Designing a minibinder against a NifU N-terminal domain-containing protein

The target is the NIF system FeS cluster assembly NifU N-terminal domain-containing protein from Prevotellaceae.

Target sequence: MNIKVHYEEVANYVEKHYMIRPQLKRIDDKTLEVSCQLGRFIPPMVLQIHIEAMRKDVVCLSYECGTGMAMLIAGAVEHLDNKLPHGIEIKPEDKRINLFPDHVKEIRQIMEYAQLDGIQIHEDGLEILVSLR

Starting binder: MSPREIMRIAREIAREVAERMIREFEEELEEEEGEEERRELREAIYEYLFSPSPFFAALLSLLL

Every structure here, and every gain, loss or tie in binding, is a computational estimate rather than a measurement.

Q: Are the swaps p.Ile13Val, p.Val17Glu, p.Arg20Lys and p.Ala57Met together predicted to disrupt the binder's association with the target?

A: Yes, severely, and the starting design remains the running best. In its first helix, Ile13 lies against target Gly75, Ala76 and His79, Val17 meets target Met71, and Arg20 forms a salt bridge with target Glu78. In its second helix, Ala57 meets target Tyr18. The variant cannot be placed reliably, and no single swap can be blamed.

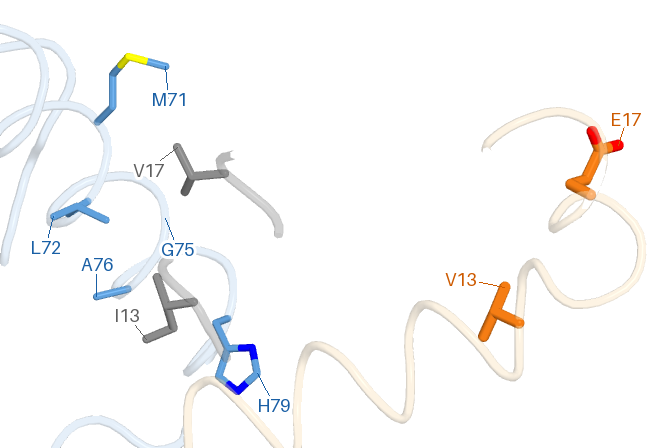
The p.Ile13Val and p.Val17Glu swaps are overlaid on the earlier pose near target Met71, Leu72, Gly75, Ala76 and His79, with old side chains gray, new ones orange and target residues blue. The close-ups each come from a single predicted structure, whose polar contacts are dashed; the discussion ignores those that don't recur across predictions.

Q: Might you tell me whether p.Glu16Asp, p.Met21Gly, p.Phe55Tyr and p.Leu59Phe make this a weaker binder?

A: Yes, a far weaker one by prediction, with no dependable pose. Before the swaps, binder Glu16 hydrogen-bonds to target His79, and binder Met21 touches target Met71. Binder Phe55 nestles among target Val34, Cys36, Met45 and Met69, with binder Leu59 against target Leu47. Extra bulk may crowd this greasy patch, but the effects cannot be separated.

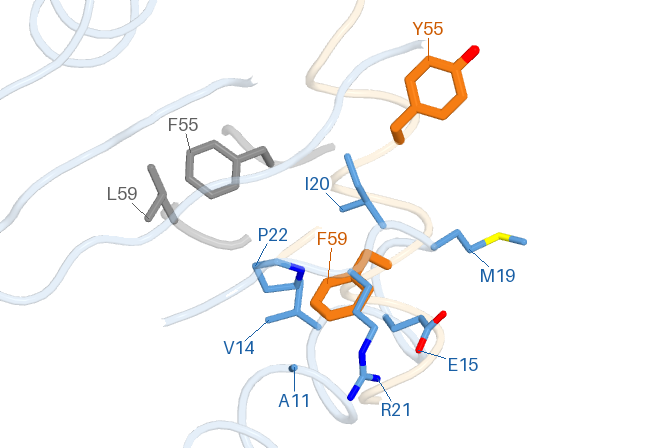
The p.Phe55Tyr and p.Leu59Phe swaps are overlaid on the earlier pose near target Val14, Ile20 and Pro22.

Q: True or false: the p.Leu60Glu design would outperform the running best in binding the target.

A: False, it is predicted to underperform badly. Leu60, in the binder's second helix, only grazes target Ala76 and Leu80, yet glutamate leaves no trustworthy pose. Such light contacts do not explain the loss, though a charge may be costly in these nonpolar surroundings.

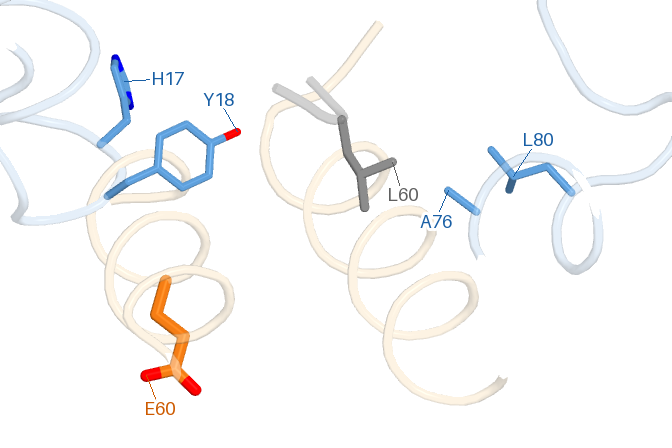
The p.Leu60Glu swap is overlaid on the earlier pose near target Ala76 and Leu80.

Q: Is p.Leu49Phe predicted to strengthen or weaken binding?

A: It is predicted to strengthen it, and this design becomes the running best. In the binder's second helix, Leu49 reaches only target Leu72, whereas phenylalanine spans target Gly68, Met71 and Leu72. Binder Val17 also gains contact with that leucine. The broad ring probably covers more of this hydrophobic helix face, where glycine leaves room.

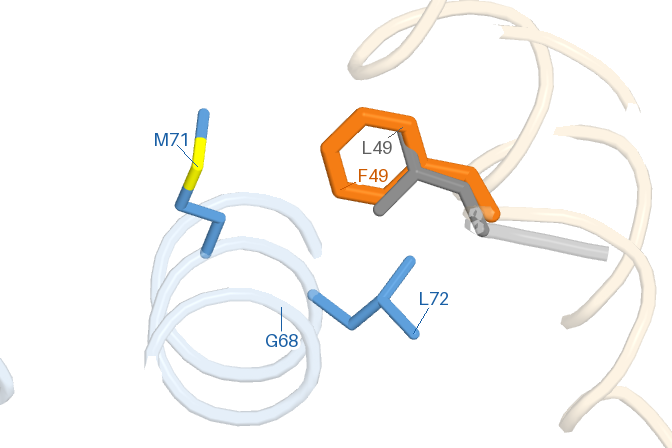
The p.Leu49Phe swap is shown with target Gly68, Met71 and Leu72.

Q: Does p.Met21Leu disrupt association with the target?

A: No, predicted association is essentially unaffected, and the swap is not kept. Either side chain rests against target Met71 from the binder's first helix, suggesting that similarly sized nonpolar residues serve equally well.

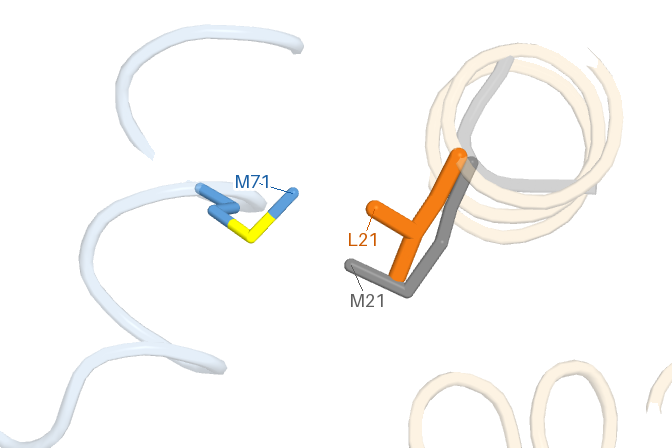
The p.Met21Leu swap is shown with target Met71.

Q: I was wondering, does p.Ala58Gly make this a weaker binder?

A: Yes, weaker in the prediction. Binder Ala58 fits against target Val14 and Tyr18, which glycine scarcely reaches. Binder Met7 also loses target Tyr18, and binder Phe56 loses target Ala76. Removing the methyl group likely leaves a gap and may loosen the second helix.

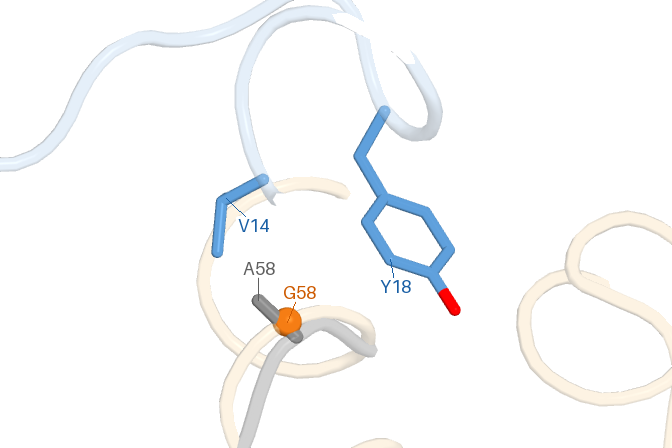
The p.Ala58Gly swap is shown with target Val14 and Tyr18.

Q: True or false: the p.Leu59Asn design would outperform the running best.

A: False, its predicted binding is much poorer. Binder Leu59 presses against Leu47 on a target strand, while asparagine only brushes it. A polar amide probably gives up water here without finding a hydrogen-bond partner in return.

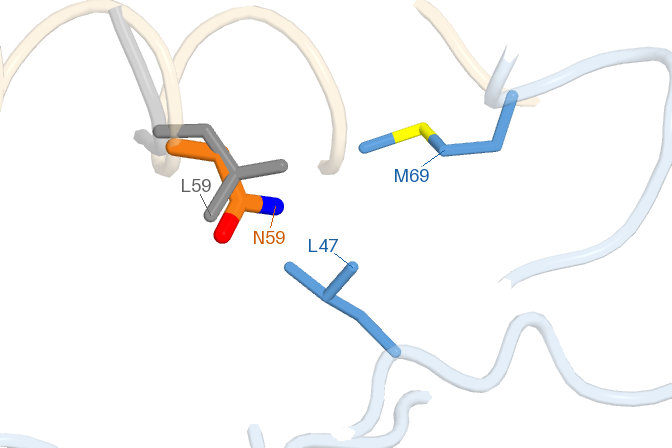
The p.Leu59Asn swap is shown with target Leu47 and Met69.

Q: Should p.Ala14Phe strengthen or weaken binding?

A: It is predicted to weaken it greatly. Ala14, in the binder's first helix, makes glancing contact with target Leu72, and with phenylalanine the model finds no convincing pose. The space is probably too small for a ring.

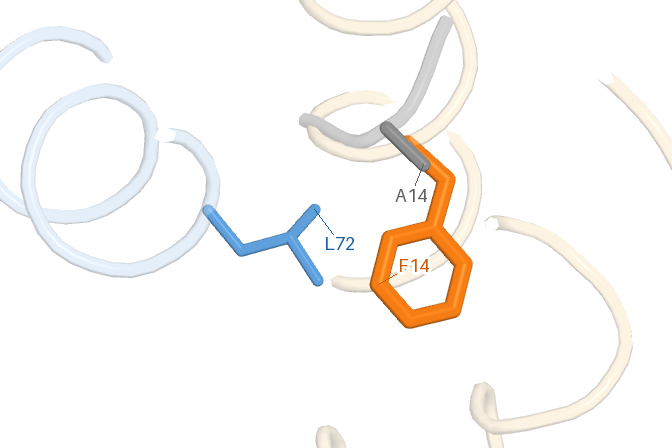
The p.Ala14Phe swap is shown with target Leu72.

Q: Does p.Ala14Val disrupt association?

A: No, computed association is about the same, so alanine stays. Valine turns the glancing contact with target Leu72 into a firm one. The site seems to accept modest growth without rewarding it.

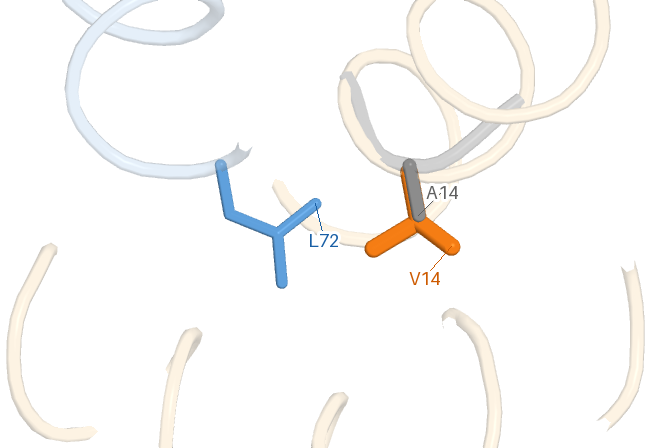
The p.Ala14Val swap is shown with target Leu72.

Q: Could you tell me if p.Ile6Leu makes this a weaker binder?

A: Not weaker, just about equivalent by prediction, and the running best stands. Both isomers merely skim target Tyr18 from the binder's first helix. Binder Ser61 loses its contact with that tyrosine, at no evident cost.

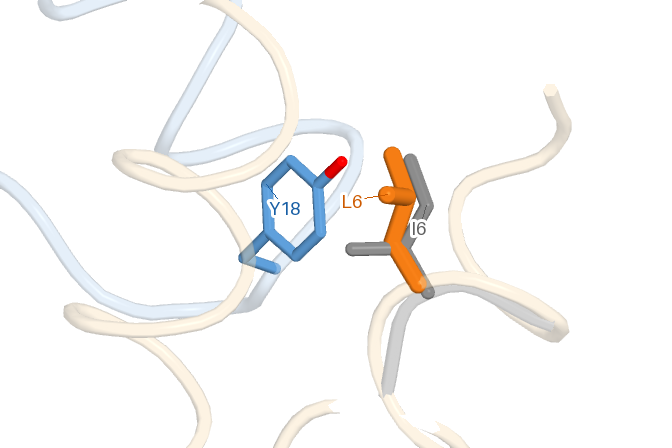
The p.Ile6Leu swap is shown with target Tyr18.

Q: True or false: the p.Leu59Thr design would outperform the running best.

A: False, it is expected to bind less well. Threonine meets target Met69 instead of Leu47. Binder Phe55 picks up target Leu47, but binder Leu63 loses target Ile88. Like asparagine, threonine is smaller and more polar than leucine, though its methyl group may explain the milder loss.

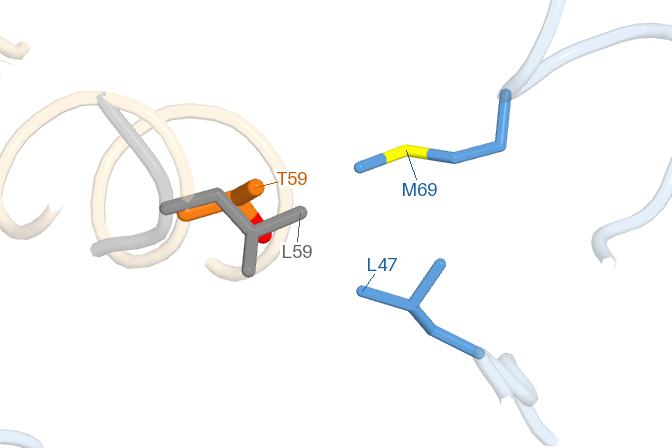
The p.Leu59Thr swap is shown with target Leu47 and Met69.

Q: Are p.Ile9Glu, p.Glu16Met, p.Tyr48Asp and p.Leu64Ile together predicted to strengthen or weaken binding?

A: They are predicted to weaken it sharply, leaving the pose uncertain. In the running best, binder Ile9 grazes target His79 and Leu80, and binder Leu64 lies against the latter. Binder Glu16 hydrogen-bonds to target His79, and binder Tyr48 to the backbone of target Gly68. Replacing two largely nonpolar side chains with acids may hurt, but neither swap is isolated.

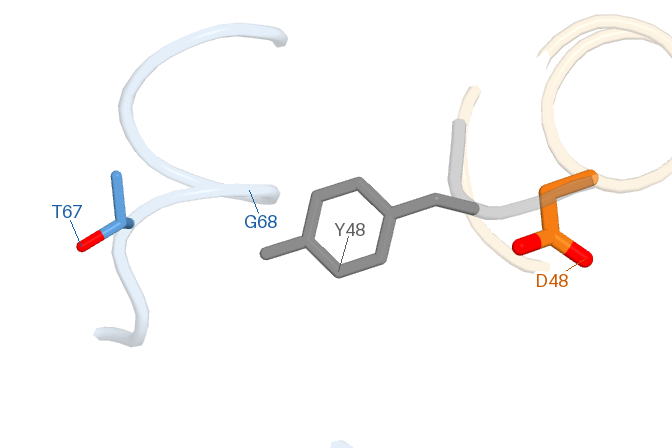
The p.Tyr48Asp swap is overlaid on the earlier pose near target Thr67 and Gly68.

Q: Does p.Tyr48Leu disrupt association?

A: Yes, predicted association is badly disrupted. Leucine still touches target Gly68 but cannot hydrogen-bond to its backbone, and binder Val17 loses target Leu72. The missing hydroxyl, the missing ring or both could be responsible.

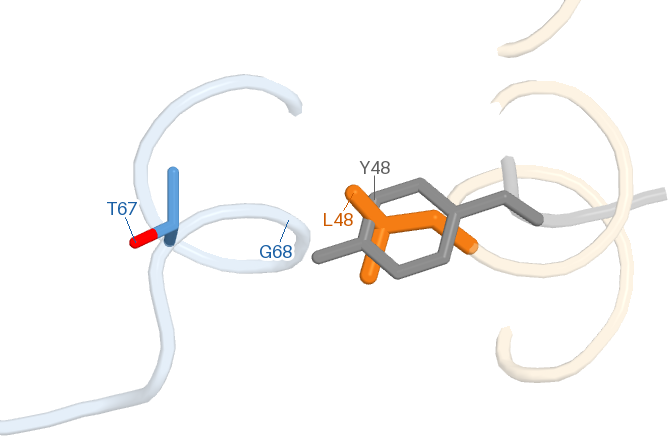
The p.Tyr48Leu swap is shown with target Thr67 and Gly68.

Q: I wonder whether p.Glu16Leu, p.Tyr48Phe, p.Phe49Ile and p.Leu63Phe make this a weaker binder?

A: Yes, far weaker as modelled, with no reliable placement. The swaps remove the groups that hydrogen-bond to target His79 and Gly68, and the ring covering target Gly68, Met71 and Leu72. They also enlarge binder Leu63, which tucks among target Leu84, Ile88 and Ile90. Any of these could contribute.

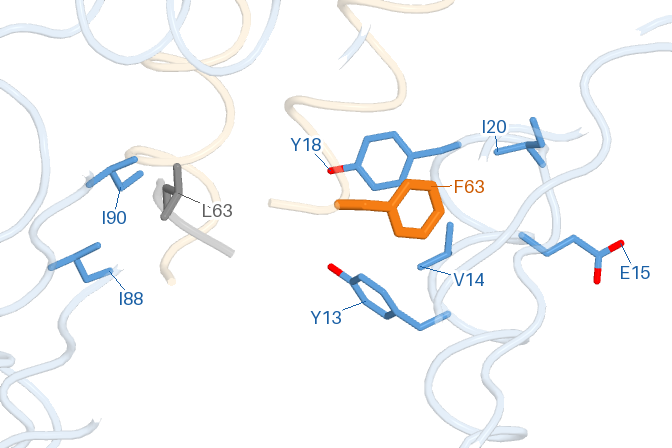
The p.Leu63Phe swap is overlaid on the earlier pose, with target residues including Val14, Tyr18, Ile88 and Ile90.

Q: True or false: a design with p.Pro54Met, p.Ala57Pro, p.Ala58Thr and p.Leu60Phe would outperform the running best.

A: False, it falls far short in predicted binding, and its pose is unresolved. Originally, binder Pro54 meets target Ile20, both alanines touch target Tyr18, and binder Leu60 grazes target Ala76. Proline at 57 may distort the helix and larger side chains may crowd it, but the cause stays open.

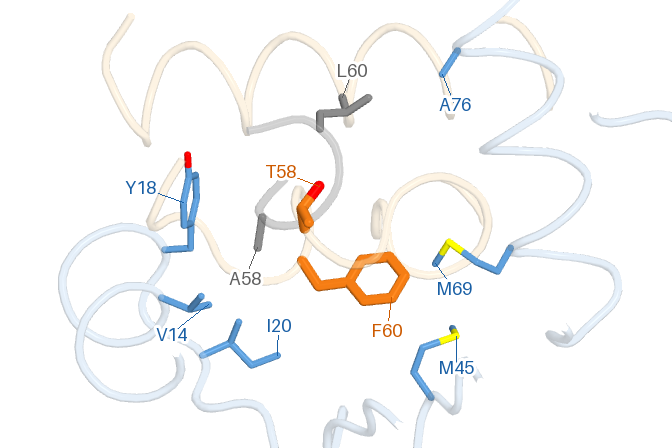
The p.Ala58Thr and p.Leu60Phe swaps are overlaid on the earlier pose near target Val14, Tyr18 and Ala76.

Q: Are p.Val17Gln, p.Glu30Arg, p.Ser51Ala and p.Pro52Gly together predicted to strengthen or weaken binding?

A: They are predicted to strengthen it, and all four join p.Leu49Phe in the running best. Binder Gln17 retains valine's contacts with target Met71 and Leu72, while position 30 has no lasting target contact before or after. Binder Ala51 settles against target Leu38, which serine only brushes, and binder Gly52 largely gives up proline's hold on target Met45.

Nearby, binder Tyr48 leaves target Gly68, hydrogen bond included, and gains target Leu38. Binder Glu47 reaches target Ile42 and binder Arg20 reaches target Met71, while binder Glu16 loses its hydrogen bond to target His79. Added nonpolar contact may outweigh the lost bonds, though no one swap can take the credit.

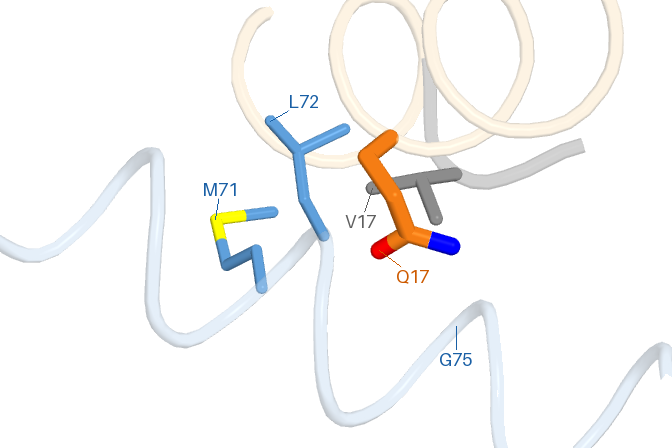
The p.Val17Gln swap is shown with target Met71, Leu72 and Gly75.

This last design is the best overall, with a confidently modelled interface and predicted binding far better than at the start.

Final binder: MSPREIMRIAREIAREQAERMIREFEEELREEEGEEERRELREAIYEYFFAGSPFFAALLSLLL

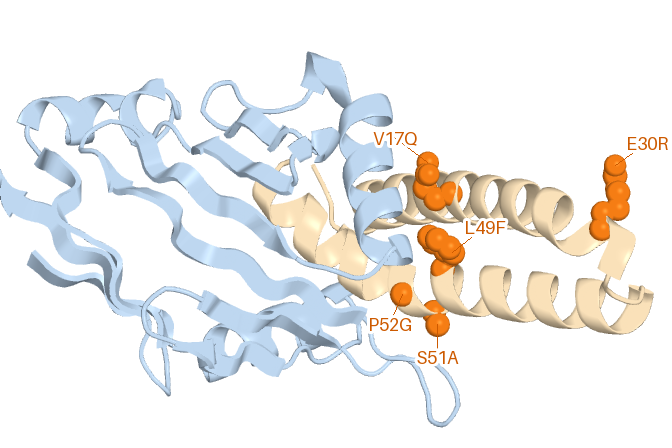
The final complex is shown with the target pale blue, the binder pale orange and the side chains that differ from the start as orange spheres.

The predictions favor a largely hydrophobic interface carried by the binder's second helix. They prefer phenylalanine at 49 over target Gly68 and Leu72, alanine at 58 against target Val14 and Tyr18, and leucine at 59 against target Leu47. Tyrosine at 48 ends up against target Leu38, Ile42, Pro43 and Met45, so its ring may matter more than its earlier hydrogen bond.

The final model also keeps binder Phe55, Phe56 and Leu63 on nonpolar target patches, binder Ile13 against target Ala76, and the salt bridge from binder Arg20 to target Glu78, though none is tested alone. Conservative nonpolar swaps at binder positions 6, 14 and 21 appear neutral. The predictions argue against a bulky ring at 14, leucine at 48, glycine at 58, small polar side chains at 59 and a negative charge at 60.